The starting design was an antibody Fv directed at a phage tail assembly protein from Listeria, modelled lying across the target's helices and C-terminal stretch. All structures and binding outcomes here were predicted by computation, and none was measured in an assay.

Target sequence, possibly a single domain: MEIRLMKENEKQGVLYKKNKTTMFDAMVGMEYNIRQVERFAGKDEMELTNTYEGIMLQMEGTKDAAKFLVTAFDNQFSVDDVLKGITREDFAGVVNGVLFEVMGGNTDETKKEQK

Starting design: VH: QVQLVQSGAEVKKPGASVKVSCKGSGYSSTNSDMHWVRQAPGQRLEWIGEIDLGNGDTRYNQKFKGRVTLTVDISASTAYMELSSLRSEDTAVYYCARRYNYLIPLGIWGQGTLVTVSS VL: DVVMTQSPLSLPVTPGEPASISCRSSQSLILNEFFSQLNWYLQKPGQSPQLLIYGGSYRFSGVPDRFSGSGSGTDFTLKISRVEAEDVGVYYCMQYLQSPYTFGQGTKVEIK

The predicted pose of the binder on its target:
Amino acid sequence: MEIRLMKENEKQGVLYKKNKTTMFDAMVGMEYNIRQVERFAGKDEMELTNTYEGIMLQMEGTKDAAKFLVTAFDNQFSVDDVLKGITREDFAGVVNGVLFEVMGGNTDETKKEQK
Amino acid sequence: QVQLVQSGAEVKKPGASVKVSCKGSGYSSTNSDMHWVRQAPGQRLEWIGEIDLGNGDTRYNQKFKGRVTLTVDISASTAYMELSSLRSEDTAVYYCARRYNYLIPLGIWGQGTLVTVSS
Amino acid sequence: DVVMTQSPLSLPVTPGEPASISCRSSQSLILNEFFSQLNWYLQKPGQSPQLLIYGGSYRFSGVPDRFSGSGSGTDFTLKISRVEAEDVGVYYCMQYLQSPYTFGQGTKVEIK
Repeated sequence: MEIRLMKENEKQGVLYKKNKTTMFDAMVGMEYNIRQVERFAGKDEMELTNTYEGIMLQMEGTKDAAKFLVTAFDNQFSVDDVLKGITREDFAGVVNGVLFEVMGGNTDETKKEQK
Repeated sequence: QVQLVQSGAEVKKPGASVKVSCKGSGYSSTNSDMHWVRQAPGQRLEWIGEIDLGNGDTRYNQKFKGRVTLTVDISASTAYMELSSLRSEDTAVYYCARRYNYLIPLGIWGQGTLVTVSS
Repeated sequence: DVVMTQSPLSLPVTPGEPASISCRSSQSLILNEFFSQLNWYLQKPGQSPQLLIYGGSYRFSGVPDRFSGSGSGTDFTLKISRVEAEDVGVYYCMQYLQSPYTFGQGTKVEIK
């Protein structure tokens, strides 16, 4: 799997690779998923976008997603590198793509992953 | 929590078609899908199919043999299920159910729509 | 198709007592060591199904901790450590290993 992060001094960004995912990566992915499910428990999209508490939960979830990416790529970059290196509109897709990869990919449920 | 609101109950004659709507928030997310499931009186839940809310790709339970069509109107945040050539055995409550995330399909359910097929 | 078999089909319980529901699949549902592609649902009287357990053993958001899922592969169990009046309804397991997704027959839990 690979991720490209925009950098101040790199016009095309920096490409990071990980050739093999392990059971540790699957464990990290599962733990991240559990935390996100708990974080957004009982909240609808209106609550999450229109209240101070909802906005704070989304910020916390975004930082956790960035930490997940750092761990999945063996600390090749920092949380700050992730948060600055991926556009807002691409962020969810990148995180979900990496989660898909570390959990085993190619499941019937995950065959419809981003094309 | 996400809310899915379905259209009201329908009474149809054999041979007719029915189109059930499912309106929700967050259809702007391209990383989700909508499933359709029915429950005939006293029977187990039965999966009908699914539609990718981002690109419109569908998968159907072969049991329905082209009688079902799933569509989505992203601008209206509404998914649709159309079932044609109705039979009395199609009498059921029809549910929409949305993916919560990549690992959790059918996490959030609509209230259900009763479709009654009788002469 | 993957066949899902639940037992018992009817489970009368006394409030405060534990309950246990079995689900067996005709094929292994393992995605990996941490995840089986099986969900548990509760359908309360007159309501739509609600998700209780995903991935075989993970409690969904907002579900009370008296609910727990266990098992892997082909054999799964839902346990309620102490049944409350609000827990009555029909419990379903669902596999999502492959299309079509299939449900068990349901287990009706009721107060005796």

Binder residues carry H: (heavy chain) or L: (light chain), and target residues have no prefix. Numbering is sequential along each chain.

CDR-L1 lay against a methionine-rich surface formed by Met23, Met27, Met30 and Met103. CDR-H3 reached Asn33, Val37, Asn96 and Met103, while L:Tyr54 and CDR-L2 gathered around Val37. Toward the target's C-terminus, H:Asp33 and H:Glu50 formed salt bridges with Lys112, and H:Arg59 formed one with Asp108.

## Design 1

The pair H:Y102Q/L:F34W was predicted to destabilize the complex severely. H:Tyr102 had rested on Asn96, and L:Phe34 on Met23, Ala26 and Met27. The variant could not be placed reliably, so its contacts were unknown, and neither edit could be blamed alone. The start remained the working design.

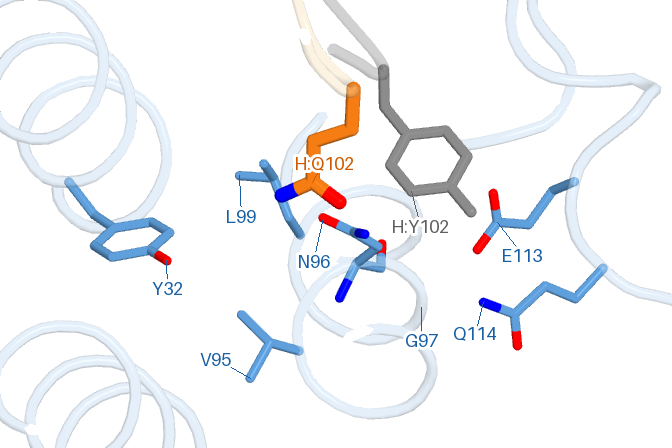
H:Y102Q overlaid on the earlier pose near Asn96, Gly97 and Leu99, with the old side chain gray, the new one orange and target residues blue. Dashes in these pictures mark polar contacts in a single prediction; the discussion ignores those that don't recur across predictions.

## Design 2

With H:R99E, computed binding went up sharply. In CDR-H3, H:Arg99 had only grazed Glu109, and the glutamate found no lasting partner on the target. The binder shifted, bringing L:Asn32 against Met103 while parting H:Gly26 from Glu45 and H:Tyr100 from Val37. Direct contacts did not explain the gain, and the charge reversal may have acted through loop shape or placement. The edit was carried forward.

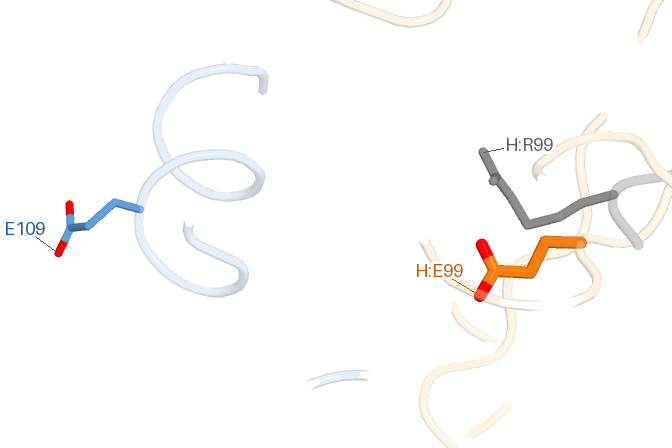
H:R99E shown with the target's Glu109.

## Design 3

L:F34L raised computed binding. Leucine covered Met23, Ala26 and Met27 as phenylalanine had, so this CDR-L1 site did not require a ring, and a smaller aliphatic group may fit the flexible methionines better. Elsewhere, H:Tyr100 regained Val37 and hydrogen-bonded to the Gln36 backbone, while H:Arg59 left Gln114. The edit joined the working design.

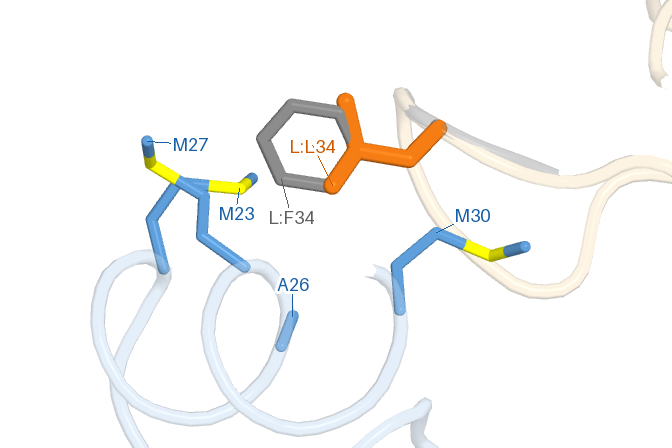
L:F34L beside Met23, Ala26, Met27 and Met30.

## Design 4

After L:L31T, computed binding fell steeply. L:Leu31 in CDR-L1 had leaned on Met103, whereas the shorter, more polar threonine held no consistent contact. The binder moved, losing the H:Tyr102 hydrogen bond to Asn96 and the L:Tyr54 contact with Val37. New salt bridges to Lys111 and Asp108 apparently could not compensate, and leucine was retained.

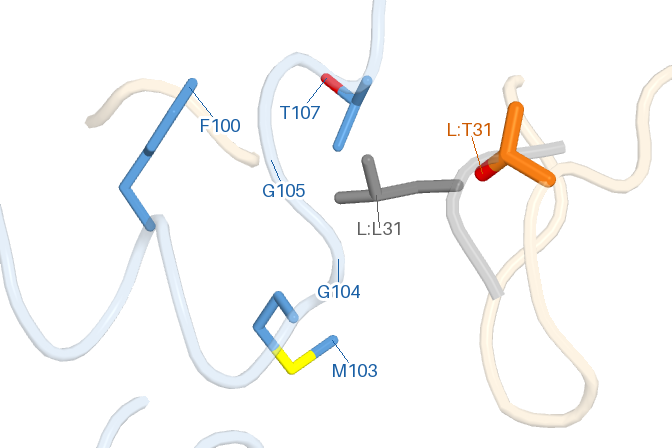
L:L31T with Phe100, Met103 and Gly104.

## Design 5

The framework edit L:Y54I was predicted to be strongly destabilizing. Tyrosine had spanned Met30 and Val37, but isoleucine engaged neither, suggesting that hydrophobicity without the ring's reach was insufficient. In a shifted pose, the heavy chain gained contacts with Gly42, Lys43 and Thr62, while CDR-H3 lost interactions with Gln36, Val37 and Asn96. The edit was dropped.

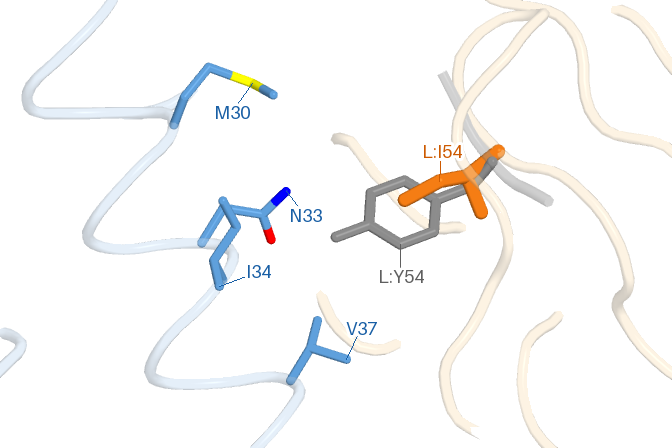
L:Y54I near Met30, Asn33, Ile34 and Val37.

## Design 6

Combining H:D33Y/H:L103F sent computed binding far down. In CDR-H1, H:Tyr33 lay against Lys111, replacing the aspartate's salt bridge to Lys112. In CDR-H3, H:Phe103 kept leucine's contacts with Leu99, Phe100 and Met103 but lost Asn33, and the loop's hydrogen bonds to Gln36 and Asn96 disappeared. Lost charge pairing, added bulk or both could have been responsible. Neither edit was kept.

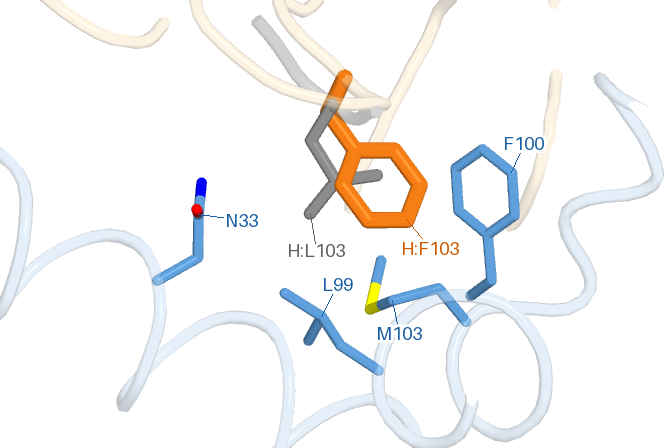
H:L103F among Asn33, Leu99, Phe100 and Met103.

## Design 7

H:Y102F lowered computed binding. The tyrosine had touched Asn96, Phe100 and Thr110, with its backbone hydrogen-bonded to Asn96. Phenylalanine met Asn96, Leu99 and Phe100 without that bond. The pose also changed, pairing H:Arg59 with Glu109 but placing it near the like-charged Lys112. The hydroxyl may therefore help seat this CDR-H3 ring, and tyrosine stayed.

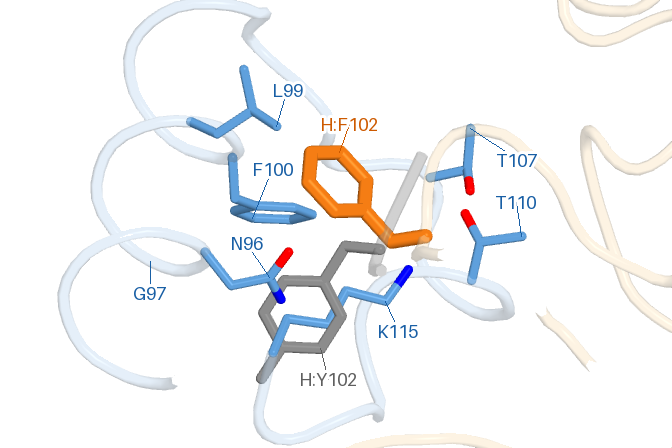
H:Y102F with Asn96, Leu99, Phe100 and Thr110.

## Design 8

L:L31I caused a large drop in computed binding and was set aside. No dependable pose showed what became of leucine's contact with Met103. Isoleucine is similarly hydrophobic but, like threonine, branches next to the backbone, so the two edits together suggested that side-chain shape mattered here.

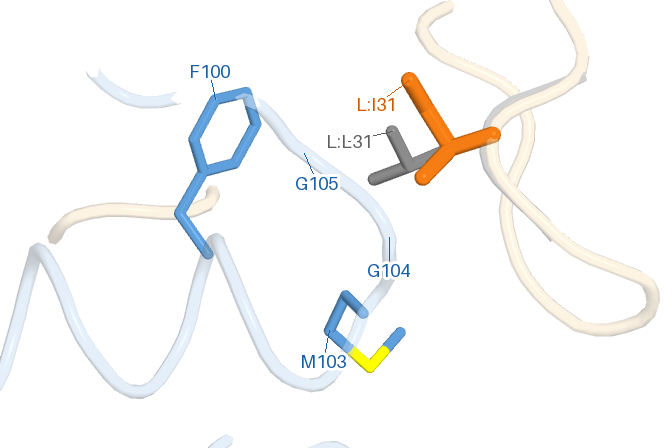
L:L31I superimposed on the earlier pose beside Phe100, Met103 and Gly104.

## Design 9

Under H:Y102S, computed binding went down. Serine still touched Asn96 and hydrogen-bonded to its backbone, but no longer reached Phe100 or Thr110, and H:Tyr100 lost its bond to Gln36. Neither a ring alone nor a small hydroxyl-bearing side chain seemed able to replace H:Tyr102, which was retained.

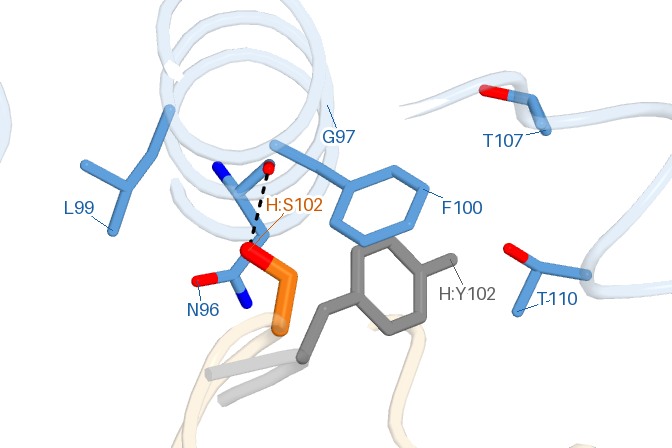
H:Y102S near Asn96, Gly97, Phe100 and Thr110.

## Design 10

H:R59Y, in CDR-H2, was predicted to destabilize the complex and was not adopted. Both side chains lay against Lys112, so the contacts offered no clear explanation. Arginine's charge or flexibility may better suit this highly charged stretch of the target.

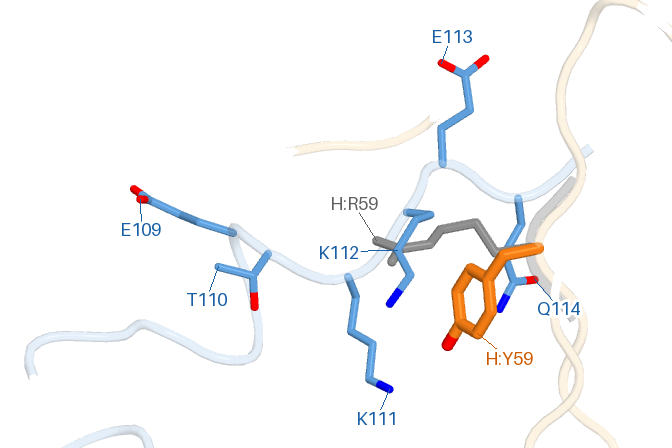
H:R59Y alongside the target segment from Glu109 to Gln114.

## Design 11

Introducing L:E33W cut computed binding drastically. The CDR-L1 glutamate had rested on Met23, and the tryptophan variant yielded no trustworthy arrangement. A neighbouring methionine might seem to invite a hydrophobic ring, but the bulk or the loss of charge may have been poorly tolerated. Glutamate stayed.

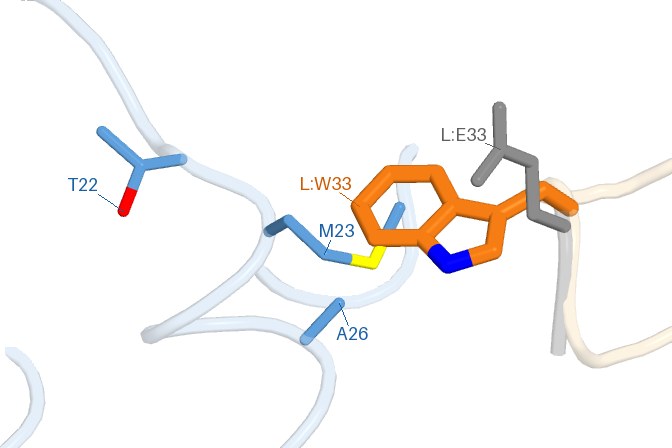
L:E33W laid over the earlier pose near Thr22, Met23 and Ala26.

## Design 12

H:I104T left computed binding essentially unchanged. This CDR-H3 isoleucine had only brushed Asn33 and Val37, whereas threonine hydrogen-bonded to the former and sat against the latter. H:Tyr27 also gained Arg88 and Glu89. Losses elsewhere, at Gln36, Phe100 and Ala26, may have offset these additions, and the working design kept isoleucine.

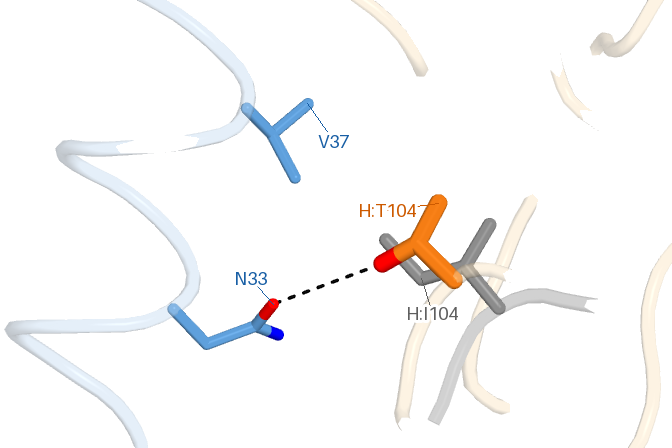
H:I104T with Asn33 and Val37.

## Design 13

For L:N32S, the prediction was a greatly destabilized complex. The CDR-L1 asparagine had both pressed against Met103 and hydrogen-bonded to its backbone. Serine may be too short to do both, although the variant's placement was too uncertain to confirm this. The edit was discarded.

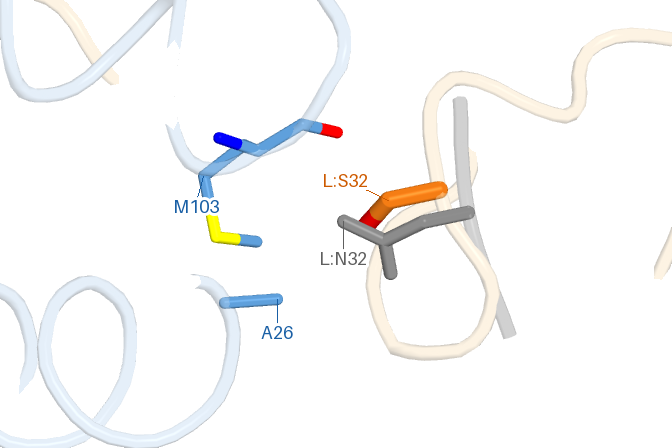
L:N32S overlaid on the earlier pose with Ala26 and Met103.

## Design 14

Together, H:Y100F/L:L97K were predicted to stabilize the complex. H:Phe100 gave up tyrosine's hydrogen bond to the Gln36 backbone but extended its packing from Val37 and Ala41 to Gln36 and Phe40, plausibly suiting this largely nonpolar patch. Neither side chain at the CDR-L3 position contacted the target persistently, and H:Asp57 gained a hydrogen bond to the Lys115 backbone. The two edits' contributions could not be separated, and both entered the working design.

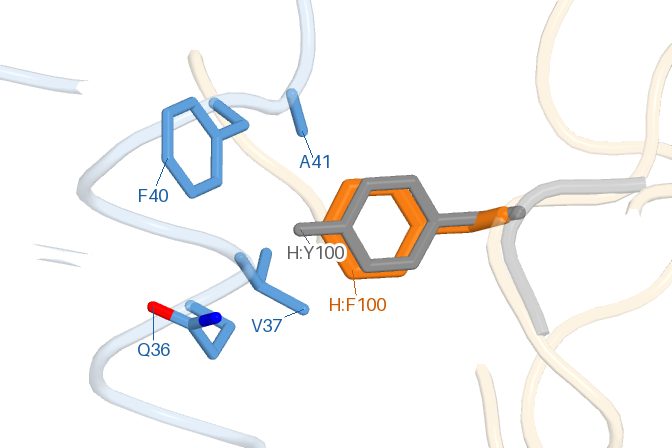
H:Y100F beside Gln36, Val37, Phe40 and Ala41.

## Design 15

With H:N101G/L:Y54F, computed binding dropped sharply. Glycine removed the H:Asn101 hydrogen bond to Asn33 and only skimmed Asn33 and Asn96, while L:Phe54 lost tyrosine's hold on Val37. CDR-H1 gained contacts, but neighbouring CDR-H3 residues lost interactions with Gln36 and Asn96. Glycine may have loosened the loop, though it was never tested alone. Both edits were rejected.

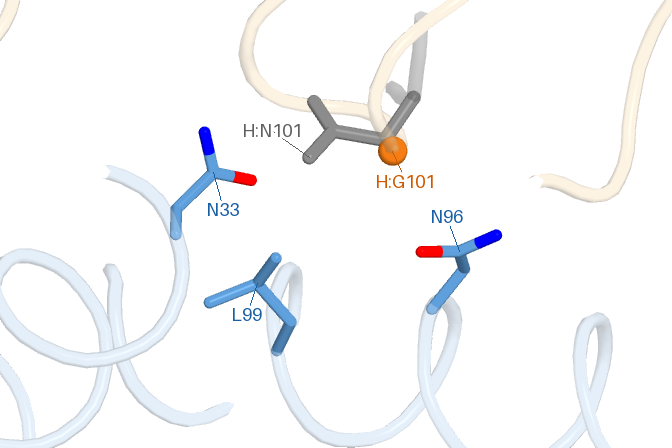
H:N101G near Asn33, Asn96 and Leu99.

## Design 16

H:R59K/L:Y54F brought computed binding down, and neither edit was retained. Lysine reproduced arginine's hydrogen bond to the Glu109 backbone and its contact with Lys112. This time L:Phe54 kept Val37 and added Met30, while H:Leu103 gained Phe100 and H:Tyr102 lost Gly97. These largely preserved contacts did not account for the decline.

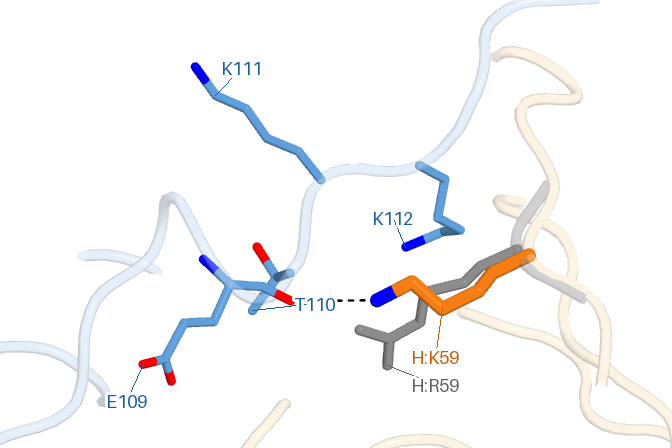
H:R59K with Glu109, Thr110, Lys111 and Lys112.

## Design 17

After H:R98H, computed binding held about level. Histidine, at the base of CDR-H3, lost arginine's salt bridge to Glu45 and found no other steady partner, while the H:Gln1 backbone gained hydrogen bonds to Gly42 and Glu47. The bridge thus appeared dispensable or replaceable. The working design was unchanged.

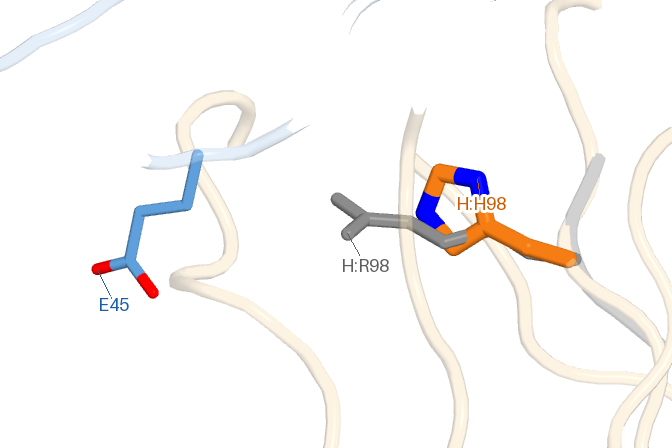
H:R98H shown with the target's Glu45.

## The final design and the target's preferences

Design 14 was the best overall. It carried H:R99E/H:Y100F/L:F34L/L:L97K, with computed binding far above the start and a confidently modelled interface.

Final design: VH: QVQLVQSGAEVKKPGASVKVSCKGSGYSSTNSDMHWVRQAPGQRLEWIGEIDLGNGDTRYNQKFKGRVTLTVDISASTAYMELSSLRSEDTAVYYCAREFNYLIPLGIWGQGTLVTVSS VL: DVVMTQSPLSLPVTPGEPASISCRSSQSLILNELFSQLNWYLQKPGQSPQLLIYGGSYRFSGVPDRFSGSGSGTDFTLKISRVEAEDVGVYYCMQYKQSPYTFGQGTKVEIK

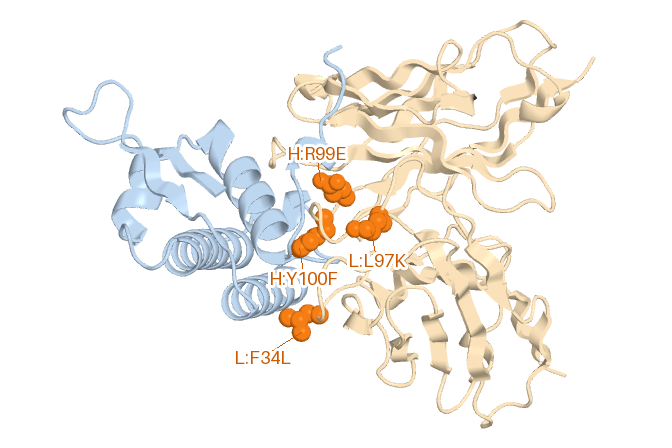
The whole final complex, with the target pale blue, the binder pale orange and side chains that differ from the start as orange spheres.

The predictions favor closely fitted side chains on the target's methionine-rich helices. In CDR-L1, that means L:Leu31 against Met103, L:Asn32 bonded to the Met103 backbone, L:Glu33 beside Met23, and L:Leu34 rather than phenylalanine over Met23 and Met27. Around Val37 they favor aromatic rings, namely L:Tyr54 and H:Phe100, the latter tested only alongside L:Lys97.

In CDR-H3, the preferred arrangement has H:Asn101 bonded to Asn33, H:Tyr102 spanning Asn96 and Phe100, and H:Leu103 on Leu99 and Met103. H:Glu99 is strongly favored over arginine despite lacking a steady target contact. At the charged C-terminal stretch, the predictions support keeping H:Arg59 and the H:Asp33 salt bridge to Lys112. The evidence for H:Asp33, H:Asn101 and H:Leu103 comes only from paired edits, while H:Arg98 and H:Ile104 each tolerated the one alternative tried.

The predictions argue against tryptophan in place of L:Glu33, branching next to the backbone at L:Leu31 or L:Tyr54, shortening L:Asn32, and removing either the ring or the hydroxyl of H:Tyr102. New polar contacts elsewhere did not rescue designs that lost their central packing on the helices.